User: The target is a fluoroacetyl-CoA-specific thioesterase-like domain-containing protein from Synergistales.

Target sequence: MLDISQLVSLGSERAIKKTVSVDDTVGNSSLYLEQFLSTSACINMVVRMATEMVDQALPQGFISVGYHTEITHEEPTMMGAEVSYKVVLKEIDGNRLTFDFEISDKNGIVSYGKHVRAVVNYTKLLEKAKERMST

Starting nanobody, numbered sequentially along the chain: QVQLQESGGGLVQAGGSLRLSCAASGSTSRIKDGDWDRQAPGKQRELVATILSSGRTNYADSVKGRFTISRDNAKNTVYLQMNSLKPEDTAVYYCNADFEGGSSLGDEYWGQGTQVTVSS

Here is the predicted structure of the unmutated complex.
Amino acid sequence: MLDISQLVSLGSERAIKKTVSVDDTVGNSSLYLEQFLSTSACINMVVRMATEMVDQALPQGFISVGYHTEITHEEPTMMGAEVSYKVVLKEIDGNRLTFDFEISDKNGIVSYGKHVRAVVNYTKLLEKAKERMST
Amino acid sequence: QVQLQESGGGLVQAGGSLRLSCAASGSTSRIKDGDWDRQAPGKQRELVATILSSGRTNYADSVKGRFTISRDNAKNTVYLQMNSLKPEDTAVYYCNADFEGGSSLGDEYWGQGTQVTVSS
């Protein structure tokens, strides 16, 4: 049995500090927003952090994929600001792992949300995707 | 509570055959996509065969022509017919499945495994 709770621990956390760079503004569609940390950059970092916390513990042939993501932005963040990303594994339910995340600067939380990953067999995932293309 | 139960493993001489079964219980939904993996001691886990809801199958190169995956929807069961068994087929075999009406990503289930041992 692949029991995910035997491979990763509830309450496991990771934190990364990053200065917002021009690459973190990608995904903004307005010239007025070109100096701001984008929603897509926030999600990209959270996805990378959660993936690294899980996938290295999985048996070969198994990966995690995104299942659900929600994010709330409370404060704007400009290029040049230092932010801290914190990701915590909060729940394991079958093949789903729920992470809470927070993004903060020196003045407090600027964004937060949840990211859910699903553990799947890669070859099976690929075959299912191919089948959907042919129907 | 959905459970997958493998059966049909055991000891067999090289050249022999076994049929593995993976029965689903605790669900009124049918198996949509199923597969068999295996893991030998000290080896990496390997995908052996898949069967999709369309009936489409896929096999690892190491078992093509010798193994056949199939299913019986009335019994909600997936099978692996293993013929011309070799000592290198010795492993624990695991069944995995997702179900109709559930998510193909977020609602996947895995069995406990059944030992297959092929003696020379």

Advisor: All structures and outcomes here come from computation, not from experimental measurement.

User: What does D98W/S103Q/G106D do? In CDR3, Asp98 forms a salt bridge with the target's Lys128, Ser103 rests against its Tyr67, and Gly106 makes a backbone hydrogen bond to its Arg96.

Advisor: The variant scores below the starting design and has no reliable pose. Trp98 cannot keep the salt bridge, which may contribute.

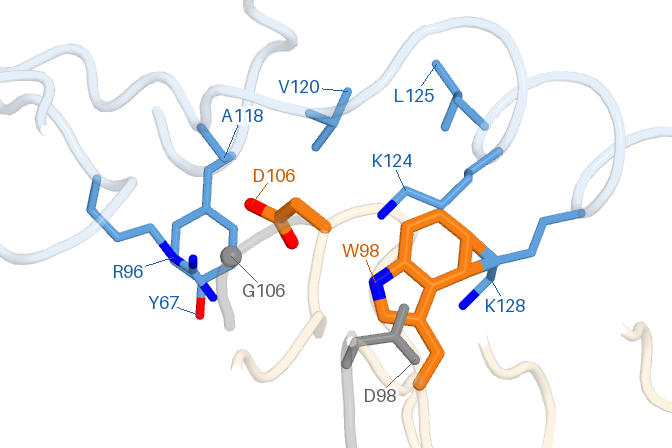
G106D and D98W near the target's Arg96 and Lys128, with old side chains gray, new ones orange and target residues blue. Dashes in these pictures mark polar contacts in a single prediction; only those that persist from model to model count as bonds in the text.

User: What about S54W alone? Ser54, in CDR2, hydrogen-bonds to the target's Glu131.

Advisor: It is expected to reduce affinity. The placement is uncertain, so contacts cannot say why.

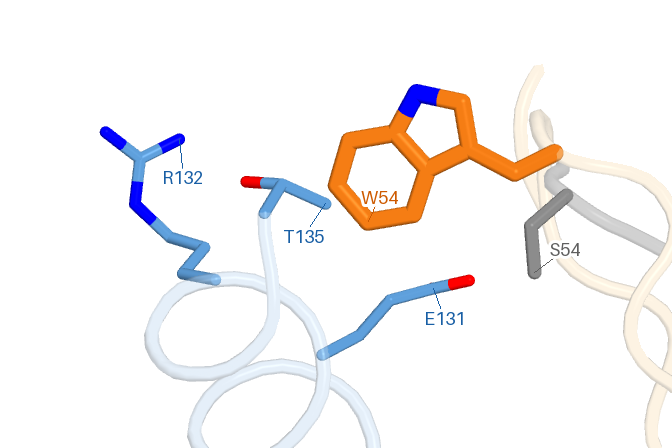
S54W beside the target's Glu131, Arg132 and Thr135.

User: And S54F/S103R/D107N? Ser54 and Ser103 meet the target's Glu131 and Tyr67, while CDR3's Asp107 forms a salt bridge with its Arg96.

Advisor: This is computed to be unfavorable, with no dependable pose. Neutralizing Asp107 while adding arginine nearby may suit the positive Arg96 poorly.

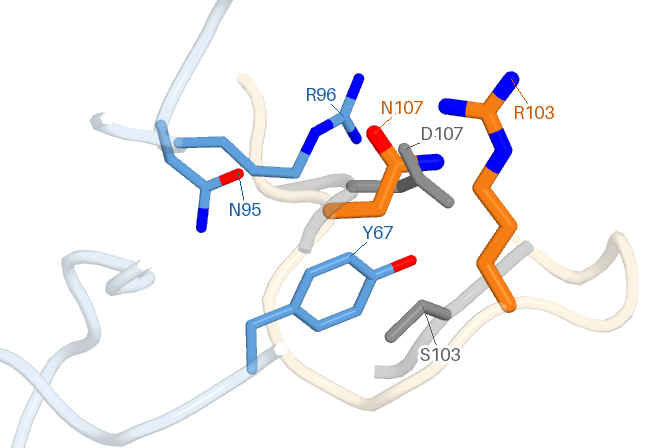
D107N and S103R overlaid on the earlier pose, near the target's Tyr67 and Arg96.

User: How does D35N/R56G/G106Y fare? CDR1's Asp35 pairs with the target's Lys124, CDR2's Arg56 grazes its Glu127, Glu131 and Ser134, and Gly106 bonds to its Arg96.

Advisor: The modelled interface deteriorates, and its geometry is unclear. Position 106 may need glycine's small size or flexibility, though it never changes alone.

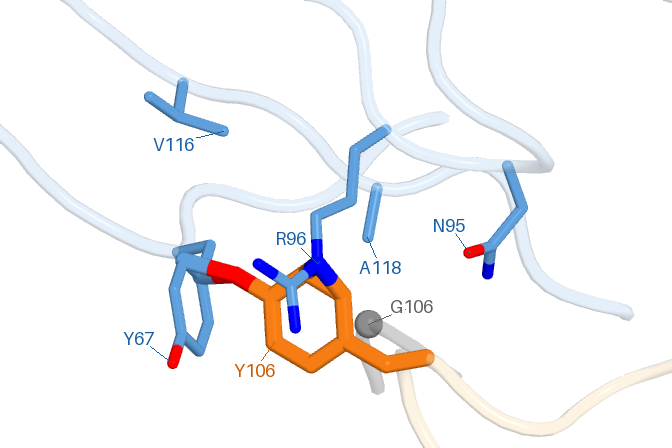
G106Y near the target's Tyr67, Asn95 and Arg96.

User: What of L52W/S53A/S104Y? In CDR2, Leu52 lies against the target's Glu127 and Glu131, and Ser53 brushes Glu131. CDR3's Ser104 packs and hydrogen-bonds with the target's Lys128.

Advisor: It is inferior by the score and lacks a trustworthy pose. Two large rings could crowd this target helix.

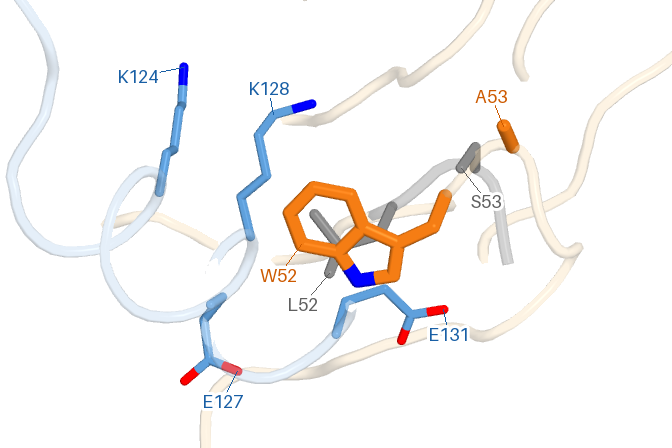
L52W and S53A by the target's Glu127, Lys128 and Glu131.

User: D35E/D107S changes the partners of the target's Lys124 and Arg96. What happens?

Advisor: Predicted affinity falls, and no pose is convincing. Glu35 stays negative but Ser107 does not, so losing the Arg96 salt bridge is a plausible cause.

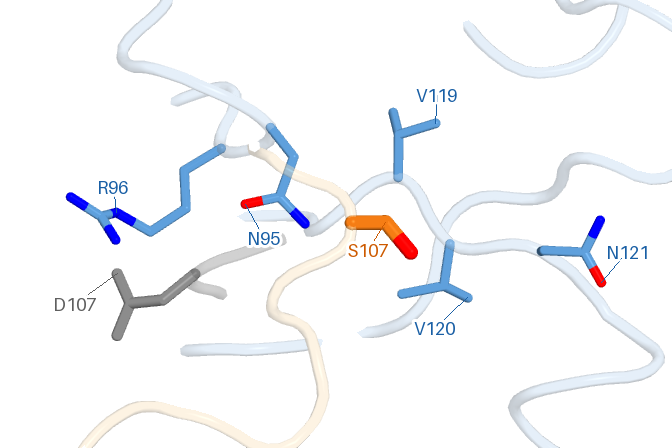
D107S overlaid on the earlier pose, near the target's Asn95 and Arg96.

User: And S53D/S54D/D107H? Both serines sit by the target's Glu131, and Asp107 pairs with its Arg96.

Advisor: It scores below the starting design, with uncertain placement. The new aspartates may repel Glu131, and histidine offers Arg96 no negative charge.

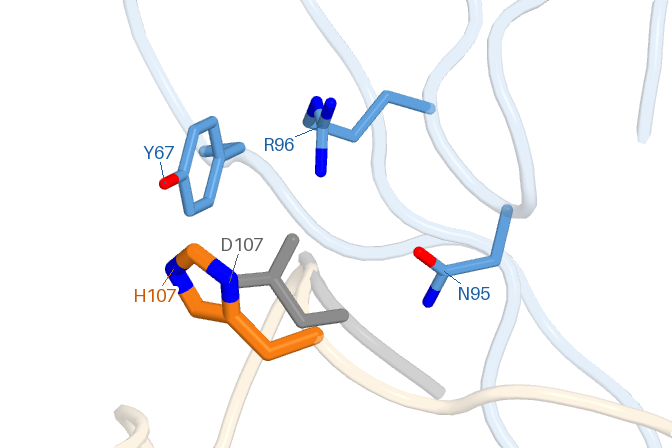
D107H near the target's Tyr67, Asn95 and Arg96.

User: What about D33E/L105Y/D107E? CDR1's Asp33 touches the target's Lys128, CDR3's Leu105 contacts its Val65 and Asn95, and Asp107 pairs with its Arg96.

Advisor: The result is computed to be unfavorable, without a reliable pose. Every charge is preserved, so side-chain length or bulk may be responsible.

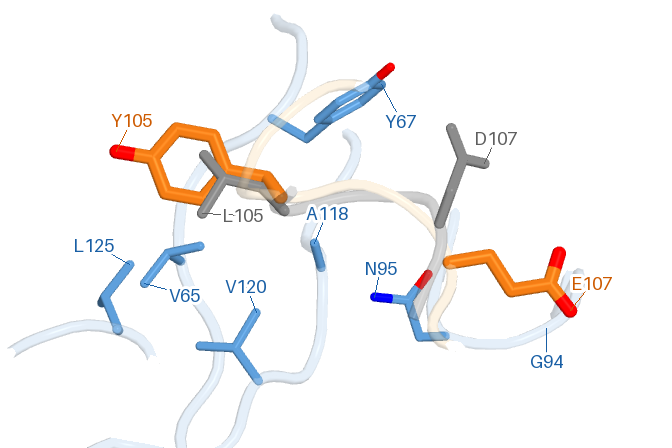
L105Y and D107E near the target's Val65, Tyr67 and Asn95.

User: What does S53Q/S54W do? Ser53 only skims the target's Glu131, and Ser54 hydrogen-bonds to it.

Advisor: It is expected to enhance affinity and becomes the running best. Both new residues make backbone hydrogen bonds with Glu131, and Trp54 lies against the target's Glu131, Arg132 and Thr135. Since S54W alone scores below the start, Gln53 makes the difference here, perhaps by settling CDR2 against the helix end.

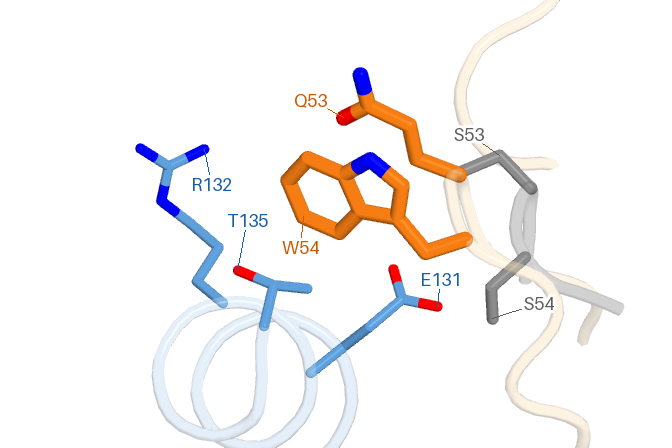
S53Q and S54W beside the target's Glu131, Arg132 and Thr135.

User: From there, what about Q53N/R56Y/S104Y? Gln53 bonds to the target's Glu131, Arg56 now does too while pairing with its Glu127, and Ser104 contacts its Lys128.

Advisor: The variant scores far below the running best and cannot be placed reliably. Tyr56 gives up a salt bridge, and Tyr104 may be too bulky.

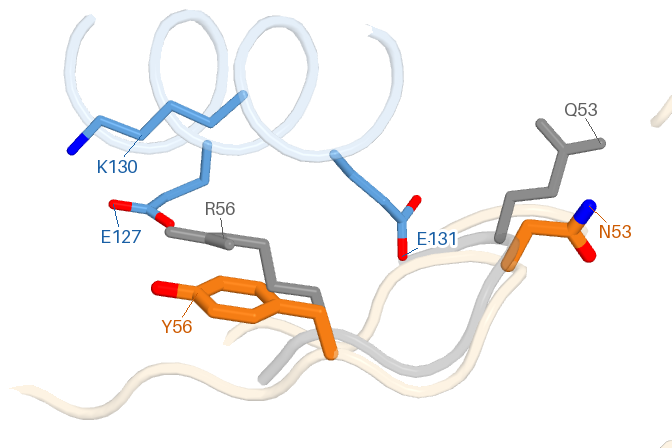
R56Y and Q53N overlaid on the earlier pose, by the target's Glu127, Lys130 and Glu131.

User: And D35W/W54K/E108I? Asp35 and CDR3's Glu108 both form salt bridges with the target's Lys124, while Trp54 covers its Glu131, Arg132 and Thr135.

Advisor: The modelled interface improves, making this the running best. Trp35 packs against Lys124, which now pairs with the binder's Asp33 and Asp98, although Asp98 and Ser104 lose contacts with the target's Lys128. Lys54 keeps the backbone bond to Glu131 and adds a bond to the target's Ser134 backbone, while Ile108 meets its Asn95. The two removed acids may have been dispensable because others take over.

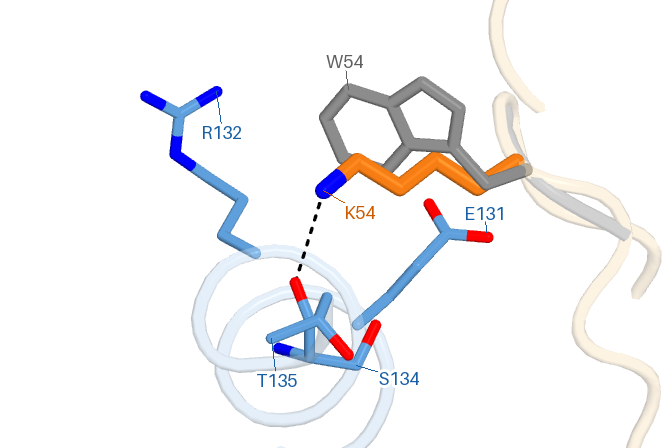
W54K near the target's Glu131, Arg132 and Ser134.

User: What of D33I/R56N/S103D? Asp33 bridges the target's Lys124 and Lys128, Arg56 pairs with its Glu127, and Ser103 grazes its Tyr67.

Advisor: Predicted affinity drops sharply, with no credible pose. Removing salt-bridge partners from both CDR1 and CDR2 is a likely reason.

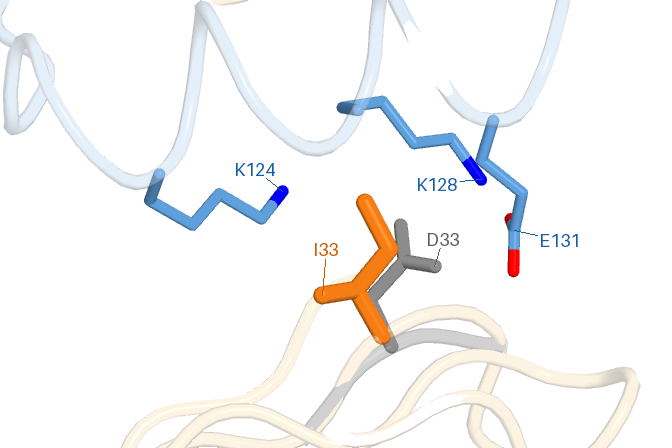
D33I overlaid on the earlier pose, by the target's Lys124, Lys128 and Glu131.

User: How about K32Q? Lys32, in CDR1, has only marginal contact with the target's Lys128.

Advisor: It is superior by the score and is carried forward. Gln32 is just as peripheral, and the binder's Arg45 loses packing with the target's Leu2, so contacts do not explain the gain. Less repulsion from Lys128 might.

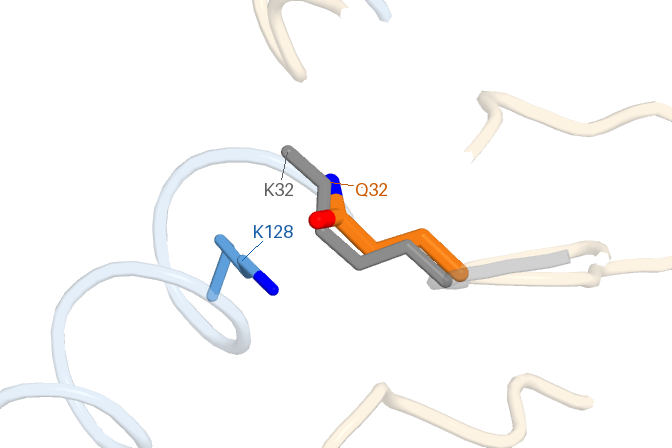
K32Q near the target's Lys128.

User: And L105I/I108Y? Both residues make backbone hydrogen bonds with the target's Asn95. Leu105 also touches its Val65, and Ile108 its Val120.

Advisor: This pair is computed to be favorable and becomes the running best. Both backbone bonds persist, Ile105 leaves Val65, and Tyr108 packs against the target's Met1, Asn95 and Val120. The framework's Asp37 gains a bond to the Met1 backbone. The ring may fill this partly nonpolar patch better, though neither substitution appears alone.

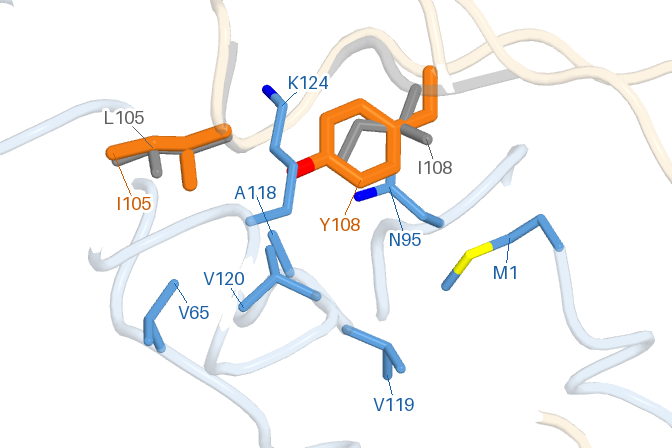
L105I and I108Y among the target's Met1, Val65, Asn95 and Val120.

User: What does D98S/I105R do? Asp98 pairs with the target's Lys124, and Ile105 bonds to its Asn95.

Advisor: The modelled interface deteriorates badly, leaving no dependable pose. Ser98 forfeits a salt bridge, and Arg105 may be repelled by the target's Arg96.

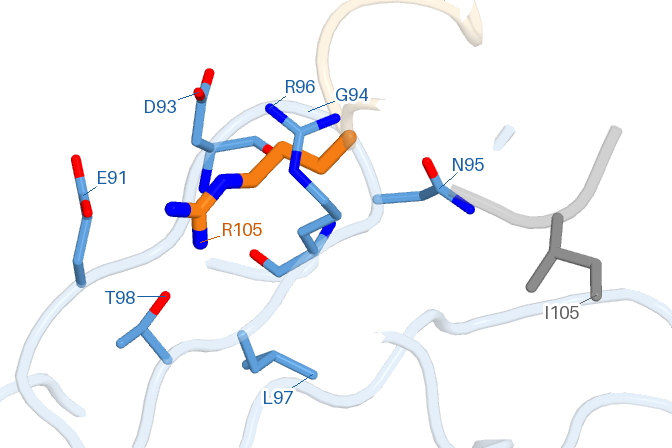
I105R overlaid on the earlier pose, near the target's Asn95 and Arg96.

User: What about Q53Y/S104N? Gln53 bonds to the target's Glu131, while Ser104 bonds to its Lys124 and touches its Lys128.

Advisor: It is far inferior by the score, and its placement is unresolved. Position 104 may have little room, as both tyrosine variants also suggest, but Tyr53 could equally be responsible.

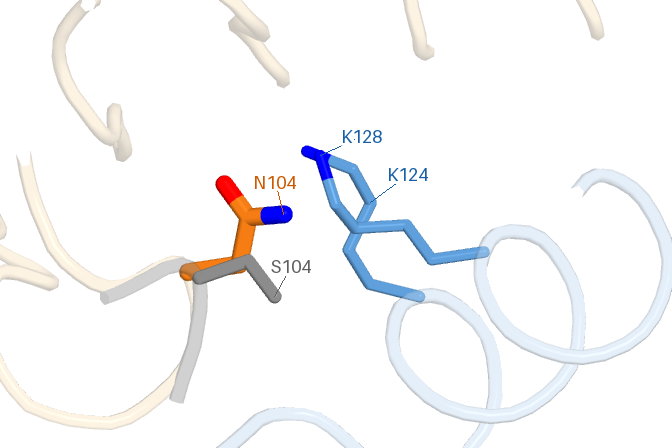
S104N beside the target's Lys124 and Lys128.

User: And G55V/S103Y/Y108R? CDR2's Gly55 makes a backbone bond with the target's Glu131, Ser103 brushes its Tyr67, and Tyr108 contacts its Met1, Asn95 and Val120.

Advisor: A large loss of affinity is predicted, with no reliable pose. Valine may strain the CDR2 turn, and Arg108 would put positive charge near the target's Lys124.

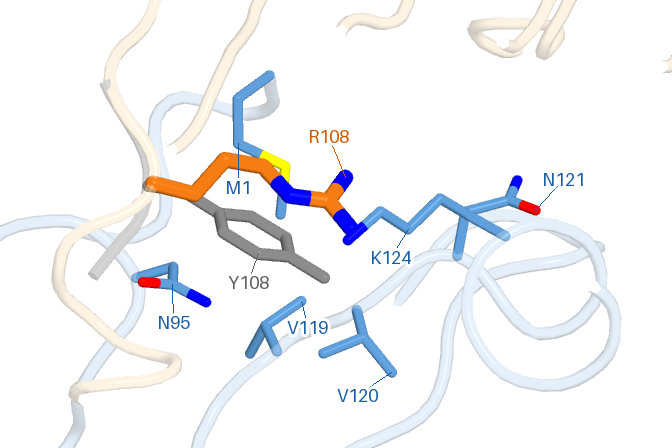
Y108R overlaid on the earlier pose, near the target's Met1, Asn95, Val120 and Lys124.

User: How does K54S/D107N fare? Lys54 packs and bonds with the target's Glu131, and Asp107 pairs with its Arg96.

Advisor: It scores far below the running best. Ser54 hydrogen-bonds to Glu131 but loses the packing, and Asn107 only grazes the target's Asn95 and Arg96. The missing salt bridge probably matters, although the two effects cannot be separated.

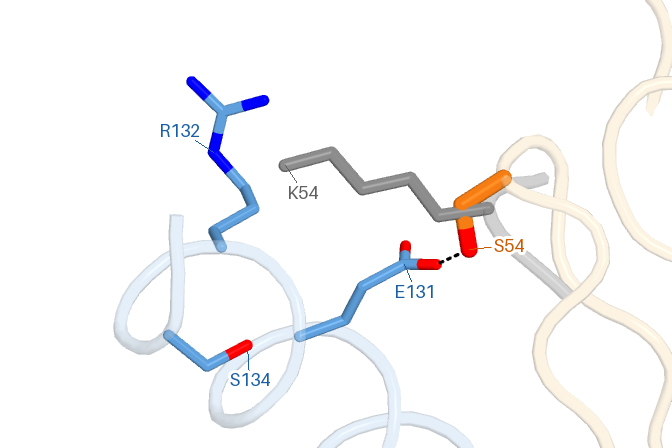
K54S near the target's Glu131, Arg132 and Ser134.

User: Which design is best overall, and what does this target want?

Advisor: The best carries K32Q/D35W/S53Q/S54K/L105I/E108Y relative to the start, scores far above it, and has a confidently predicted interface.

Its sequence: QVQLQESGGGLVQAGGSLRLSCAASGSTSRIQDGWWDRQAPGKQRELVATILQKGRTNYADSVKGRFTISRDNAKNTVYLQMNSLKPEDTAVYYCNADFEGGSSIGDYYWGQGTQVTVSS

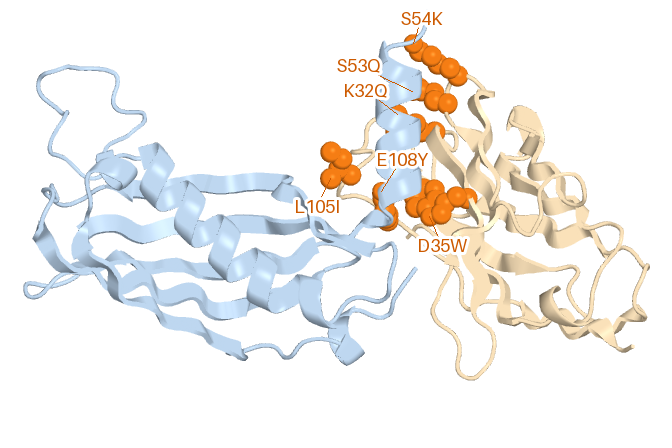
The final complex, with the target pale blue, the binder pale orange and side chains that differ from the start as orange spheres.

The predictions favor aspartates at binder positions 33 and 98 facing the target's Lys124, with Asp33 also reaching Lys128, and Trp35 packing alongside. Asp107 pairs with the target's Arg96, and every variant replacing it scores lower, though always with other substitutions.

In CDR2, they favor Gln53, Lys54 and Gly55 making backbone bonds with the target's Glu131, and a positive Arg56 opposite its Glu127. In CDR3, they favor small residues at 104 and 106, an aliphatic one at 105, and tyrosine at 108 against the target's Met1, Asn95 and Val120. Framework residues Asp37, Arg45 and Trp110 also hold Met1.

Position 32 does better with neutral glutamine than with lysine. The predictions lean against arginine at 103, 105 or 108, acids at 53 and 54, and aromatic rings at 103 through 106, although these trends come from combined substitutions.